# A minibinder against the CBM3 domain of a Bacillus subtilis endoglucanase

The target is the CBM3 domain of endoglucanase from Bacillus subtilis.

Target sequence: QENGISVQYRAGDGSMNSNQIRPQLQIKNNGNTTVDLKDVTARYWYKAKNKGQNFDCDYAQIGCGNVTHKFVTLHKPKQGADTYLELGFKNGTLAPGASTGNIQLRLHNDDWSNYAQSGDYSFFKSNTFKTTKKITLYDQGKLIWGTEPN

Starting binder: MSEIIRRLLRFLRRNPNIGRADDPEAVDEFWDLVSELQREYGPSEEFQEYPRKRSRQQLARFLLRALRRQ

Predicted structure:
């Protein structure tokens, strides 16, 4: 395992088709040094199909006001993704062994049309948090966890 | 009354403070129920004016009022 942070994920909504995507995340510091969350970003890779995207934080143990977001449309679609949601944080630290706790998010299209979640690069159906390399983490923009889609 | 409406009303009655709840499990269950309502049955006639963007508190109050008339 890498010397640093990892992400655990579960699908809040595991449906193949839904008018909302509800990713739930926990970021854990597996290393032996304190991590500054303001330097960390996470990318959730999915298909937005050229629709405007909307974000809500439904719950965050670190406070929803601490969570930042932006949507980035890819120049060229990748396997399972034409867009990523980039999460960031305004403040806070993770001591060695510490976790952000639950971060529960909700995305929807401007027009509330359905997403086809099956096949989204970052998505998998799971009732429990599981470590995944399909949600990527960055330290000051440098990839430090996971594998970006091709 | 459909099963999802019954389940949502029961949940709202058992969780009167869901609009302000700081409980990740309760928040998750609330959105599960709302999503199921929207996905399986669409908005009922009472939900035709259903706001697309509401806080959890506003939505919970709206649903309680609307569903009590079922």
């Amino acid at each position: 395992q890498e010397n640093g942070i990892s992400v655990q994920y579960r699908a809040g909504d595991g449906s193949m088709n839904s008018n909302q995507i509800r990713p739930q995340l926990q970021i854990k510091n597996n290393g032996n040094t304190t991590v500054d969350l303001k330097d960390v970003t996470a990318r959730y890779w999915y298909k937005a199909k050229n629709k405007g995207q909307n974000f809500d934080c439904d719950y965050a143990q670190i406070g929803c006001g601490n969570v930042t977001h932006k949507f980035v449309t890819l120049h060229k679609p990748k396997q399972g993704a034409d867009t990523y949601l980039e999460l960031g944080f305004k403040n806070g630290t993770l001591a060695p062994g510490a976790s952000t706790g639950n971060i529960q998010l909700r995305l929807h299209n401007d027009d509330w049309s359905n997403y086809a979640q099956s096949g989204d690069y970052s998505f998998f159906k799971s009732n429990t948090f599981k470590t995944t390399k399909k949600i990527t983490l960055y330290d000051q923009g440098k990839l430090i966890w996971g594998t970006e889609p091709n | 009354m459909s099963e999802i409406i019954r389940r949502l009303l029961r949940f709202l009655r058992r969780n009167p403070n869901i609009g302000r709840a700081d409980d990740p499990e309760a928040v998750d269950e609330f959105w599960d129920l709302v999503s199921e309502l929207q996905r399986e049955y669409g908005p009922s006639e009472e939900f035709q004016e259903y706001p697309r963007k509401r806080s959890r508190q506003q939505l919970a109050r709206f649903l309680l009022r609307a569903l009590r008339r079922q």

All structures and outcomes are computed, not measured, with each effect drawn from a comparison of predicted complexes.

## 1. W31R

With W31R, predicted binding goes down. In the starting design, W31 on helix 2 lies against the target's R22, D58 and R106 and hydrogen-bonds to D58. The variant cannot be placed reliably on the target. An arginine might pair with the aspartate, but repulsion from the two target arginines plausibly outweighs that. The starting design remains the current lead.

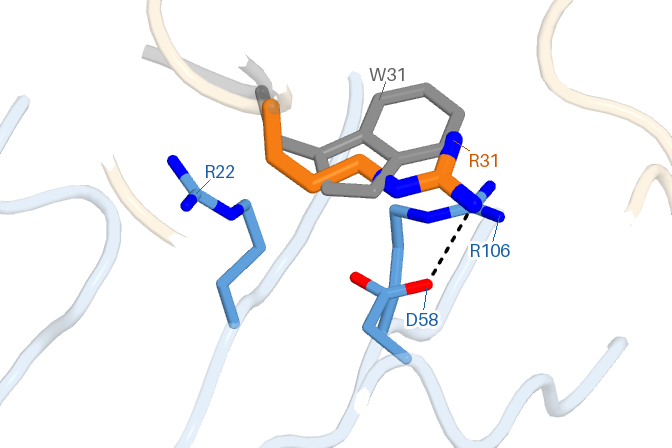
W31R, with the old side chain in gray, the new in orange, and target residues R22, D58 and R106 in blue. Here and below, any dashes link polar atoms that lie close in one sampled model; the text follows the consensus of the predictions, so the two can differ.

## 2. W31L+S55T

Variant W31L+S55T roughly matches the current lead in predicted affinity. Leucine keeps the packing against target R22, D58 and R106 without the hydrogen bond, while loop residue 55, previously without a steady partner, now grazes target D56 and R106. The indole ring may be dispensable, although the second substitution could mask a cost. Neither is kept.

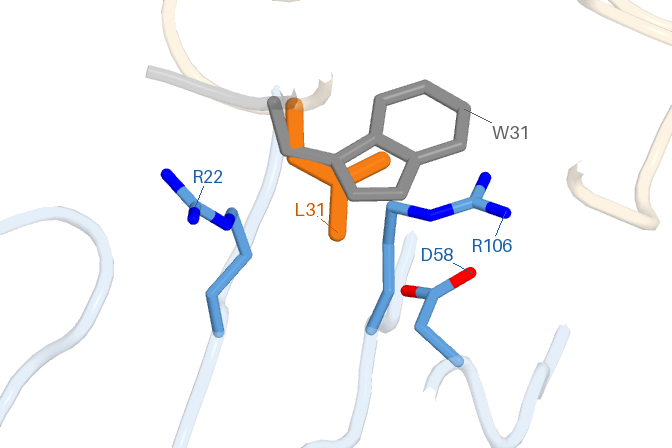
W31L beside target R22, D58 and R106.

## 3. D32Y+S35E

The predicted change in binding for D32Y+S35E is a large decrease. On the lead's helix 2, D32 forms a salt bridge with target R22, and S35 lightly contacts target D13, Q20 and R22. No dependable pose emerges for the variant. A bulky ring replacing the salt bridge, a new carboxylate near target D13, or both could be responsible.

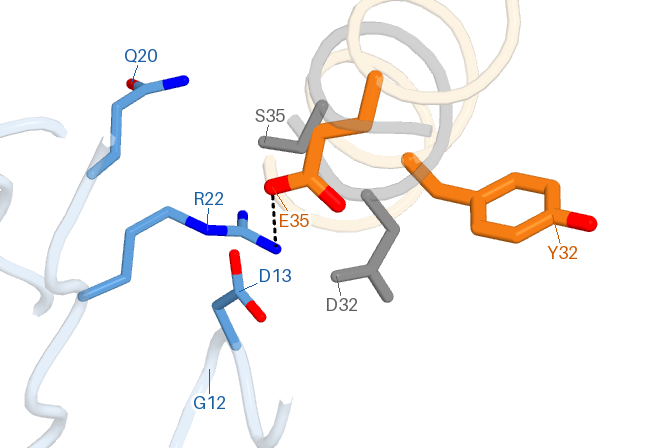
D32Y+S35E with target G12, D13, Q20 and R22.

## 4. P51M

With P51M, predicted binding stays about where it is. The helix 3 proline has no lasting contact with the target, whereas methionine reaches target R106. The added packing brings no clear benefit, and the current lead keeps its proline.

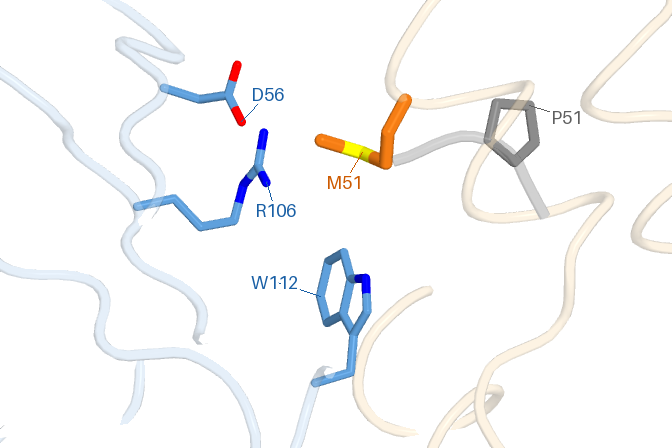
P51M near target D56, R106 and W112, with the old binder laid onto the new pose.

## 5. D28S

Variant D28S has higher predicted affinity than the current lead. D28 on helix 2 forms salt bridges with target R10 and R22, a backbone hydrogen bond with R22 and a hydrogen bond with Q24. Serine keeps both hydrogen bonds and adds another to target R22. Meanwhile, binder E25 takes over the pairing with target R10, and binder P24 settles against target N102. A small hydroxyl appears sufficient when a neighbor supplies the charge. D28S is carried forward.

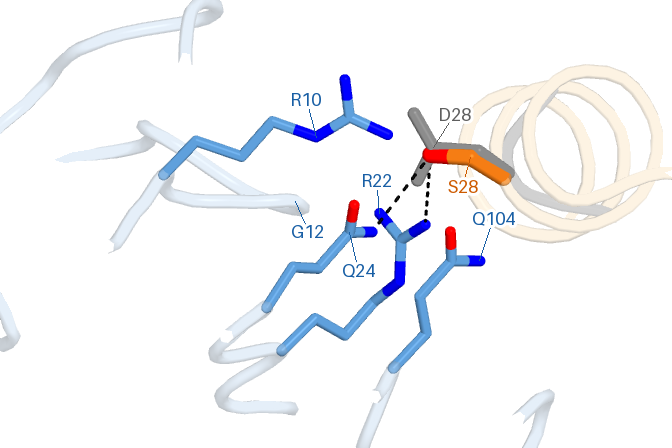
D28S among target R10, G12, R22, Q24 and Q104.

## 6. R54W

For R54W, the computed change in binding is a decrease. Neither side chain at this loop position holds a steady target contact, so direct interactions do not explain the result. Although new contacts appear elsewhere, binder S28 loses a hydrogen bond to target R22, and binder R56 loses its bond to the backbone of target D58. The cost may be indirect.

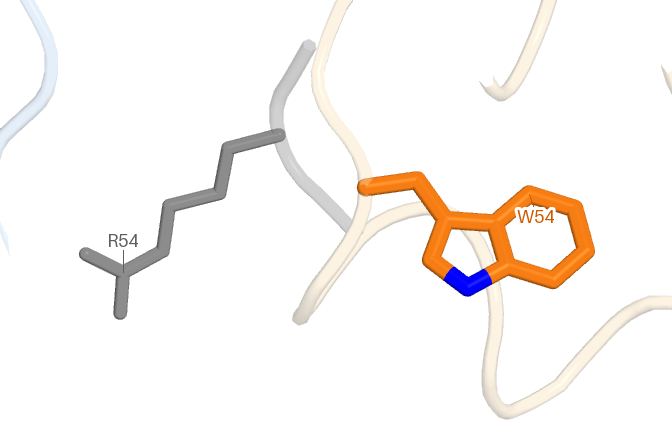
R54W, with the old binder laid onto the new pose and no target residue close enough to draw.

## 7. W31F+D32T

With W31F+D32T, predicted binding goes up slightly. Phenylalanine still rests on target D58 and R106 but no longer on R22, and threonine replaces the salt bridge to target R22 with a hydrogen bond. Binder S28 trades a hydrogen bond to target R22 for a backbone hydrogen bond with target Q104. The small gain cannot be assigned to either substitution, and both enter the current lead.

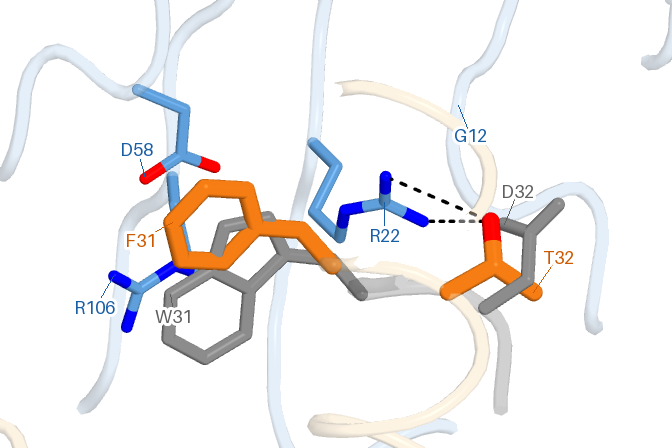
W31F+D32T with target G12, R22, D58 and R106.

## 8. F31M

Variant F31M exceeds the current lead in modelled affinity. Methionine meets the same target residues as phenylalanine, D58 and R106. Binder R54 gains a backbone hydrogen bond with target R106, and binder R56 regains its bond to the backbone of target D58. A flexible, unbranched chain may fit this charged pair better than a rigid ring, letting the nearby binder loop approach. F31M is retained.

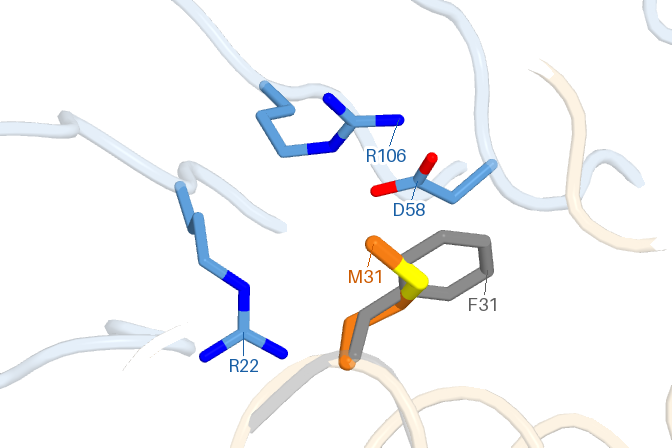
F31M beside target R22, D58 and R106.

## 9. S28D

The predicted change in binding for S28D is essentially none. Aspartate restores the salt bridge with target R22 and keeps the hydrogen bond to target Q24, but gives up the backbone bond with target Q104. Serine's earlier advantage thus seems to depend on its surroundings, which now differ at binder positions 31 and 32. The current lead keeps S28.

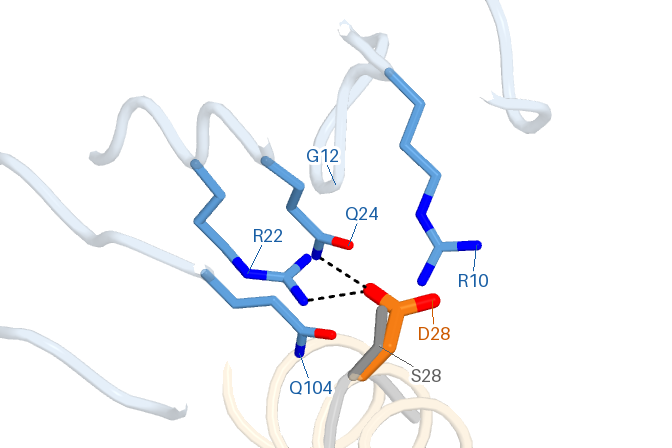
S28D among target R10, G12, R22, Q24 and Q104.

## 10. R39S

With R39S, predicted binding probably goes down. R39 on helix 2 brushes target D13 and N19, while serine reaches only N19. Losing a positive charge near target D13 could explain a decline, though these contacts are marginal. The arginine stays.

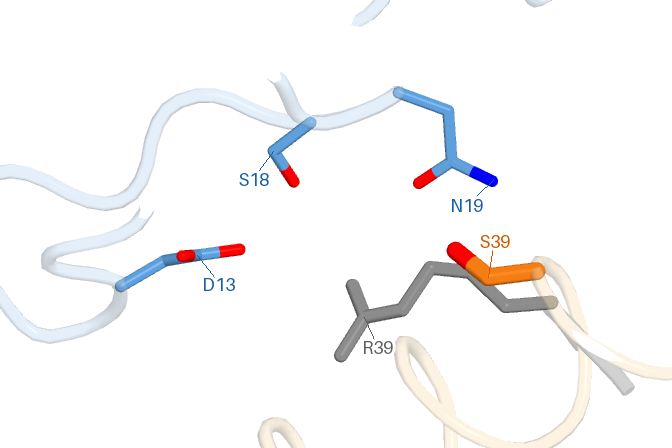
R39S near target D13, S18 and N19.

## 11. R54S+Q58E

Variant R54S+Q58E is about level with the current lead in expected affinity. In that lead, binder R54 packs against target D56 and forms a salt bridge with it. Serine loses both interactions but preserves the backbone hydrogen bond with target R106. Binder position 58, on helix 4, has no stable target contact before or after. The pair is not adopted.

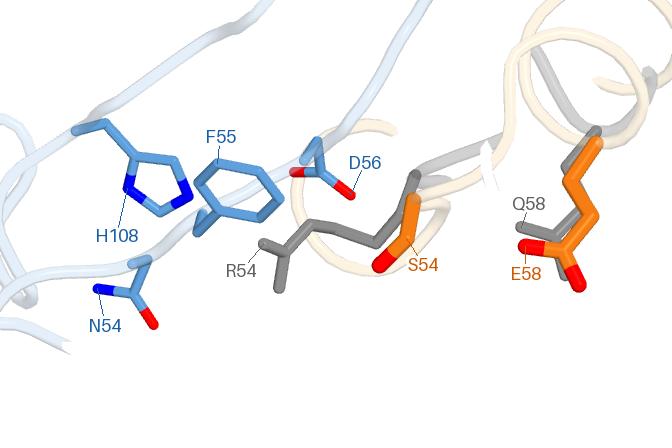
R54S+Q58E with target N54, F55, D56 and H108.

## 12. R54S

For R54S alone, the computed change in binding is negligible. Again the contacts with target D56 disappear and the backbone bond with target R106 survives. Either the salt bridge contributes little, or new helix 2 contacts with target N17 and N19 compensate. The current lead is unchanged.

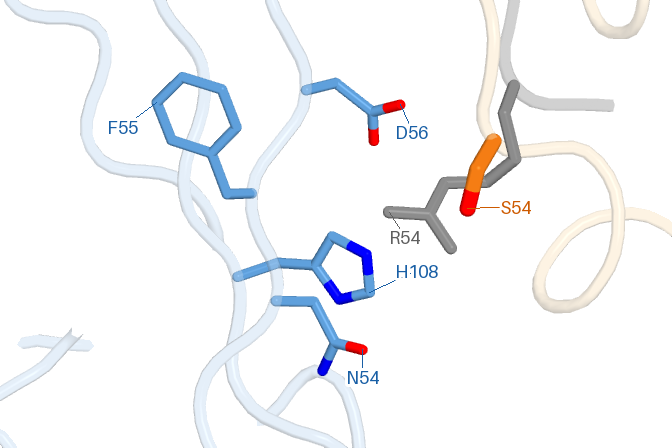
R54S with target N54, F55, D56 and H108.

## 13. S35D

With S35D, predicted binding falls. Serine only skims target D13, N19 and Q20. Aspartate gains a hydrogen bond to target Q20 and a salt bridge with target R22, but sits close to the like charge of target D13. Binder R54 also loses its backbone bond with target R106. Repulsion may outweigh the new bonds, a reading consistent with D32Y+S35E. S35 stays.

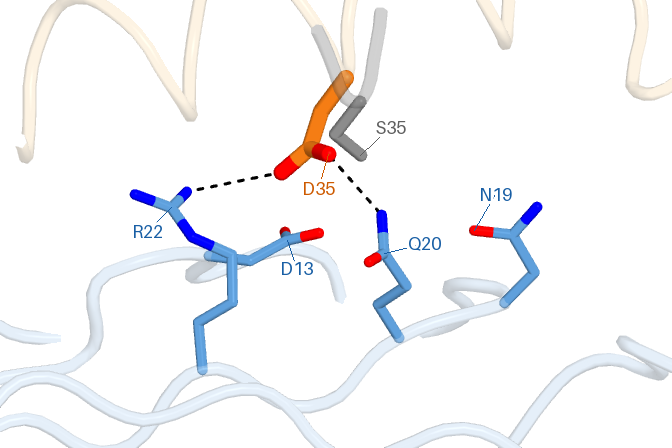
S35D among target D13, N19, Q20 and R22.

## 14. M31W

Variant M31W has far lower predicted affinity than the current lead. Tryptophan still lies on target D58 and R106, but binder D22 and V27 lose contact with target Y59, and binder Q38 leaves target W112. New hydrogen bonds to target G12, D13 and N19 do not make up the difference. The large ring seems to change how helix 2 sits, and methionine stays.

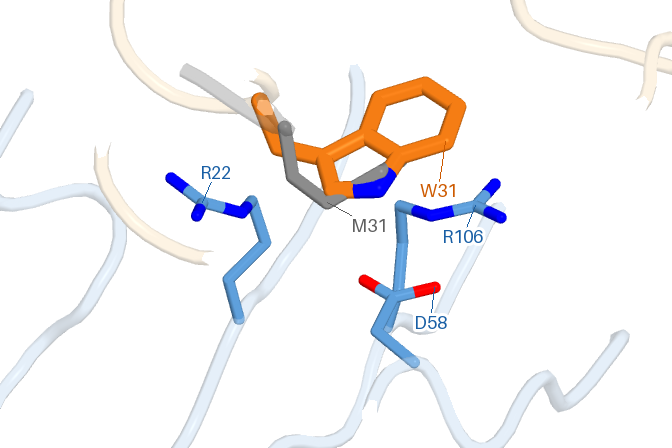
M31W beside target R22, D58 and R106.

## 15. P51M

The predicted change in binding for P51M, made on the current lead, is an increase. Proline by now rests on target W112, whereas methionine packs against target D58, and the pose shifts. Binder P43 and Q48 take over at target W112, and binder S35 hydrogen-bonds to target Q20. The bonds from binder R54 to target R106 and from binder R56 to target D58 are lost. Since this substitution is neutral in variant 4, its benefit appears to depend on the intervening helix 2 changes. It is kept.

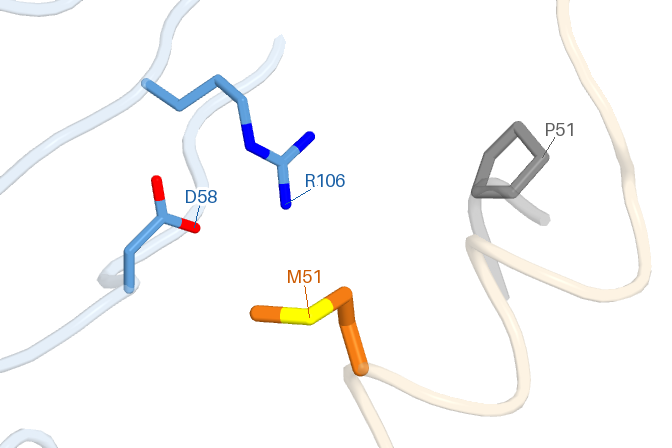
P51M near target D58 and R106, with the old binder laid onto the new pose.

## The resulting design

The best design overall carries D28S+W31M+D32T+P51M. It is predicted to bind far better than the start, with a confidently modelled interface.

Final binder: MSEIIRRLLRFLRRNPNIGRADDPEAVSEFMTLVSELQREYGPSEEFQEYMRKRSRQQLARFLLRALRRQ

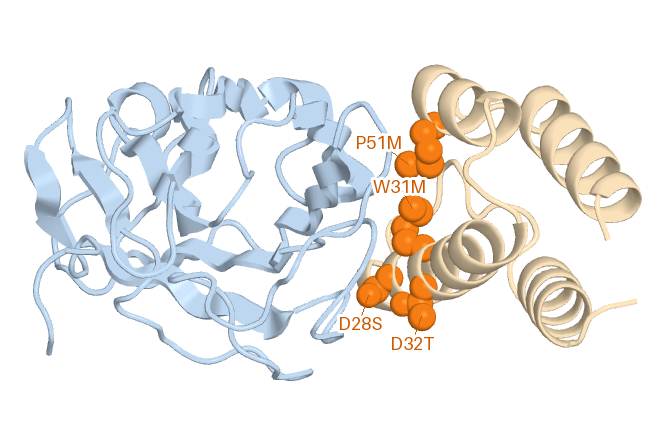
The final complex, with the target pale blue, the binder pale orange and side chains that differ from the start as orange spheres.

## What this target wants from a binder

The predictions favor an interface carried by binder helix 2. At one end, nonpolar P24 and V27 cover target Y59, and acidic E25 pairs with target R10, although none of these positions is varied here. At binder position 31, flexible methionine is favored over aromatic rings against target D58 and R106. With helix 2 adjusted, a second methionine at binder position 51 joins it on target D58, while binder P43 and Q48 cover target W112.

Around target Q20, R22 and Q24, the models suit small hydroxyl side chains at binder positions 28, 32 and 35. Aspartate can serve equally at 28, and threonine at 32 is never tested alone. Arginine at binder position 39 is probably worth keeping opposite target D13, while binder position 54 accepts arginine or serine.

On the binder, the predictions disfavor arginine or tryptophan at 31, tryptophan at 54, and a negative charge at 35, even one that gains a salt bridge.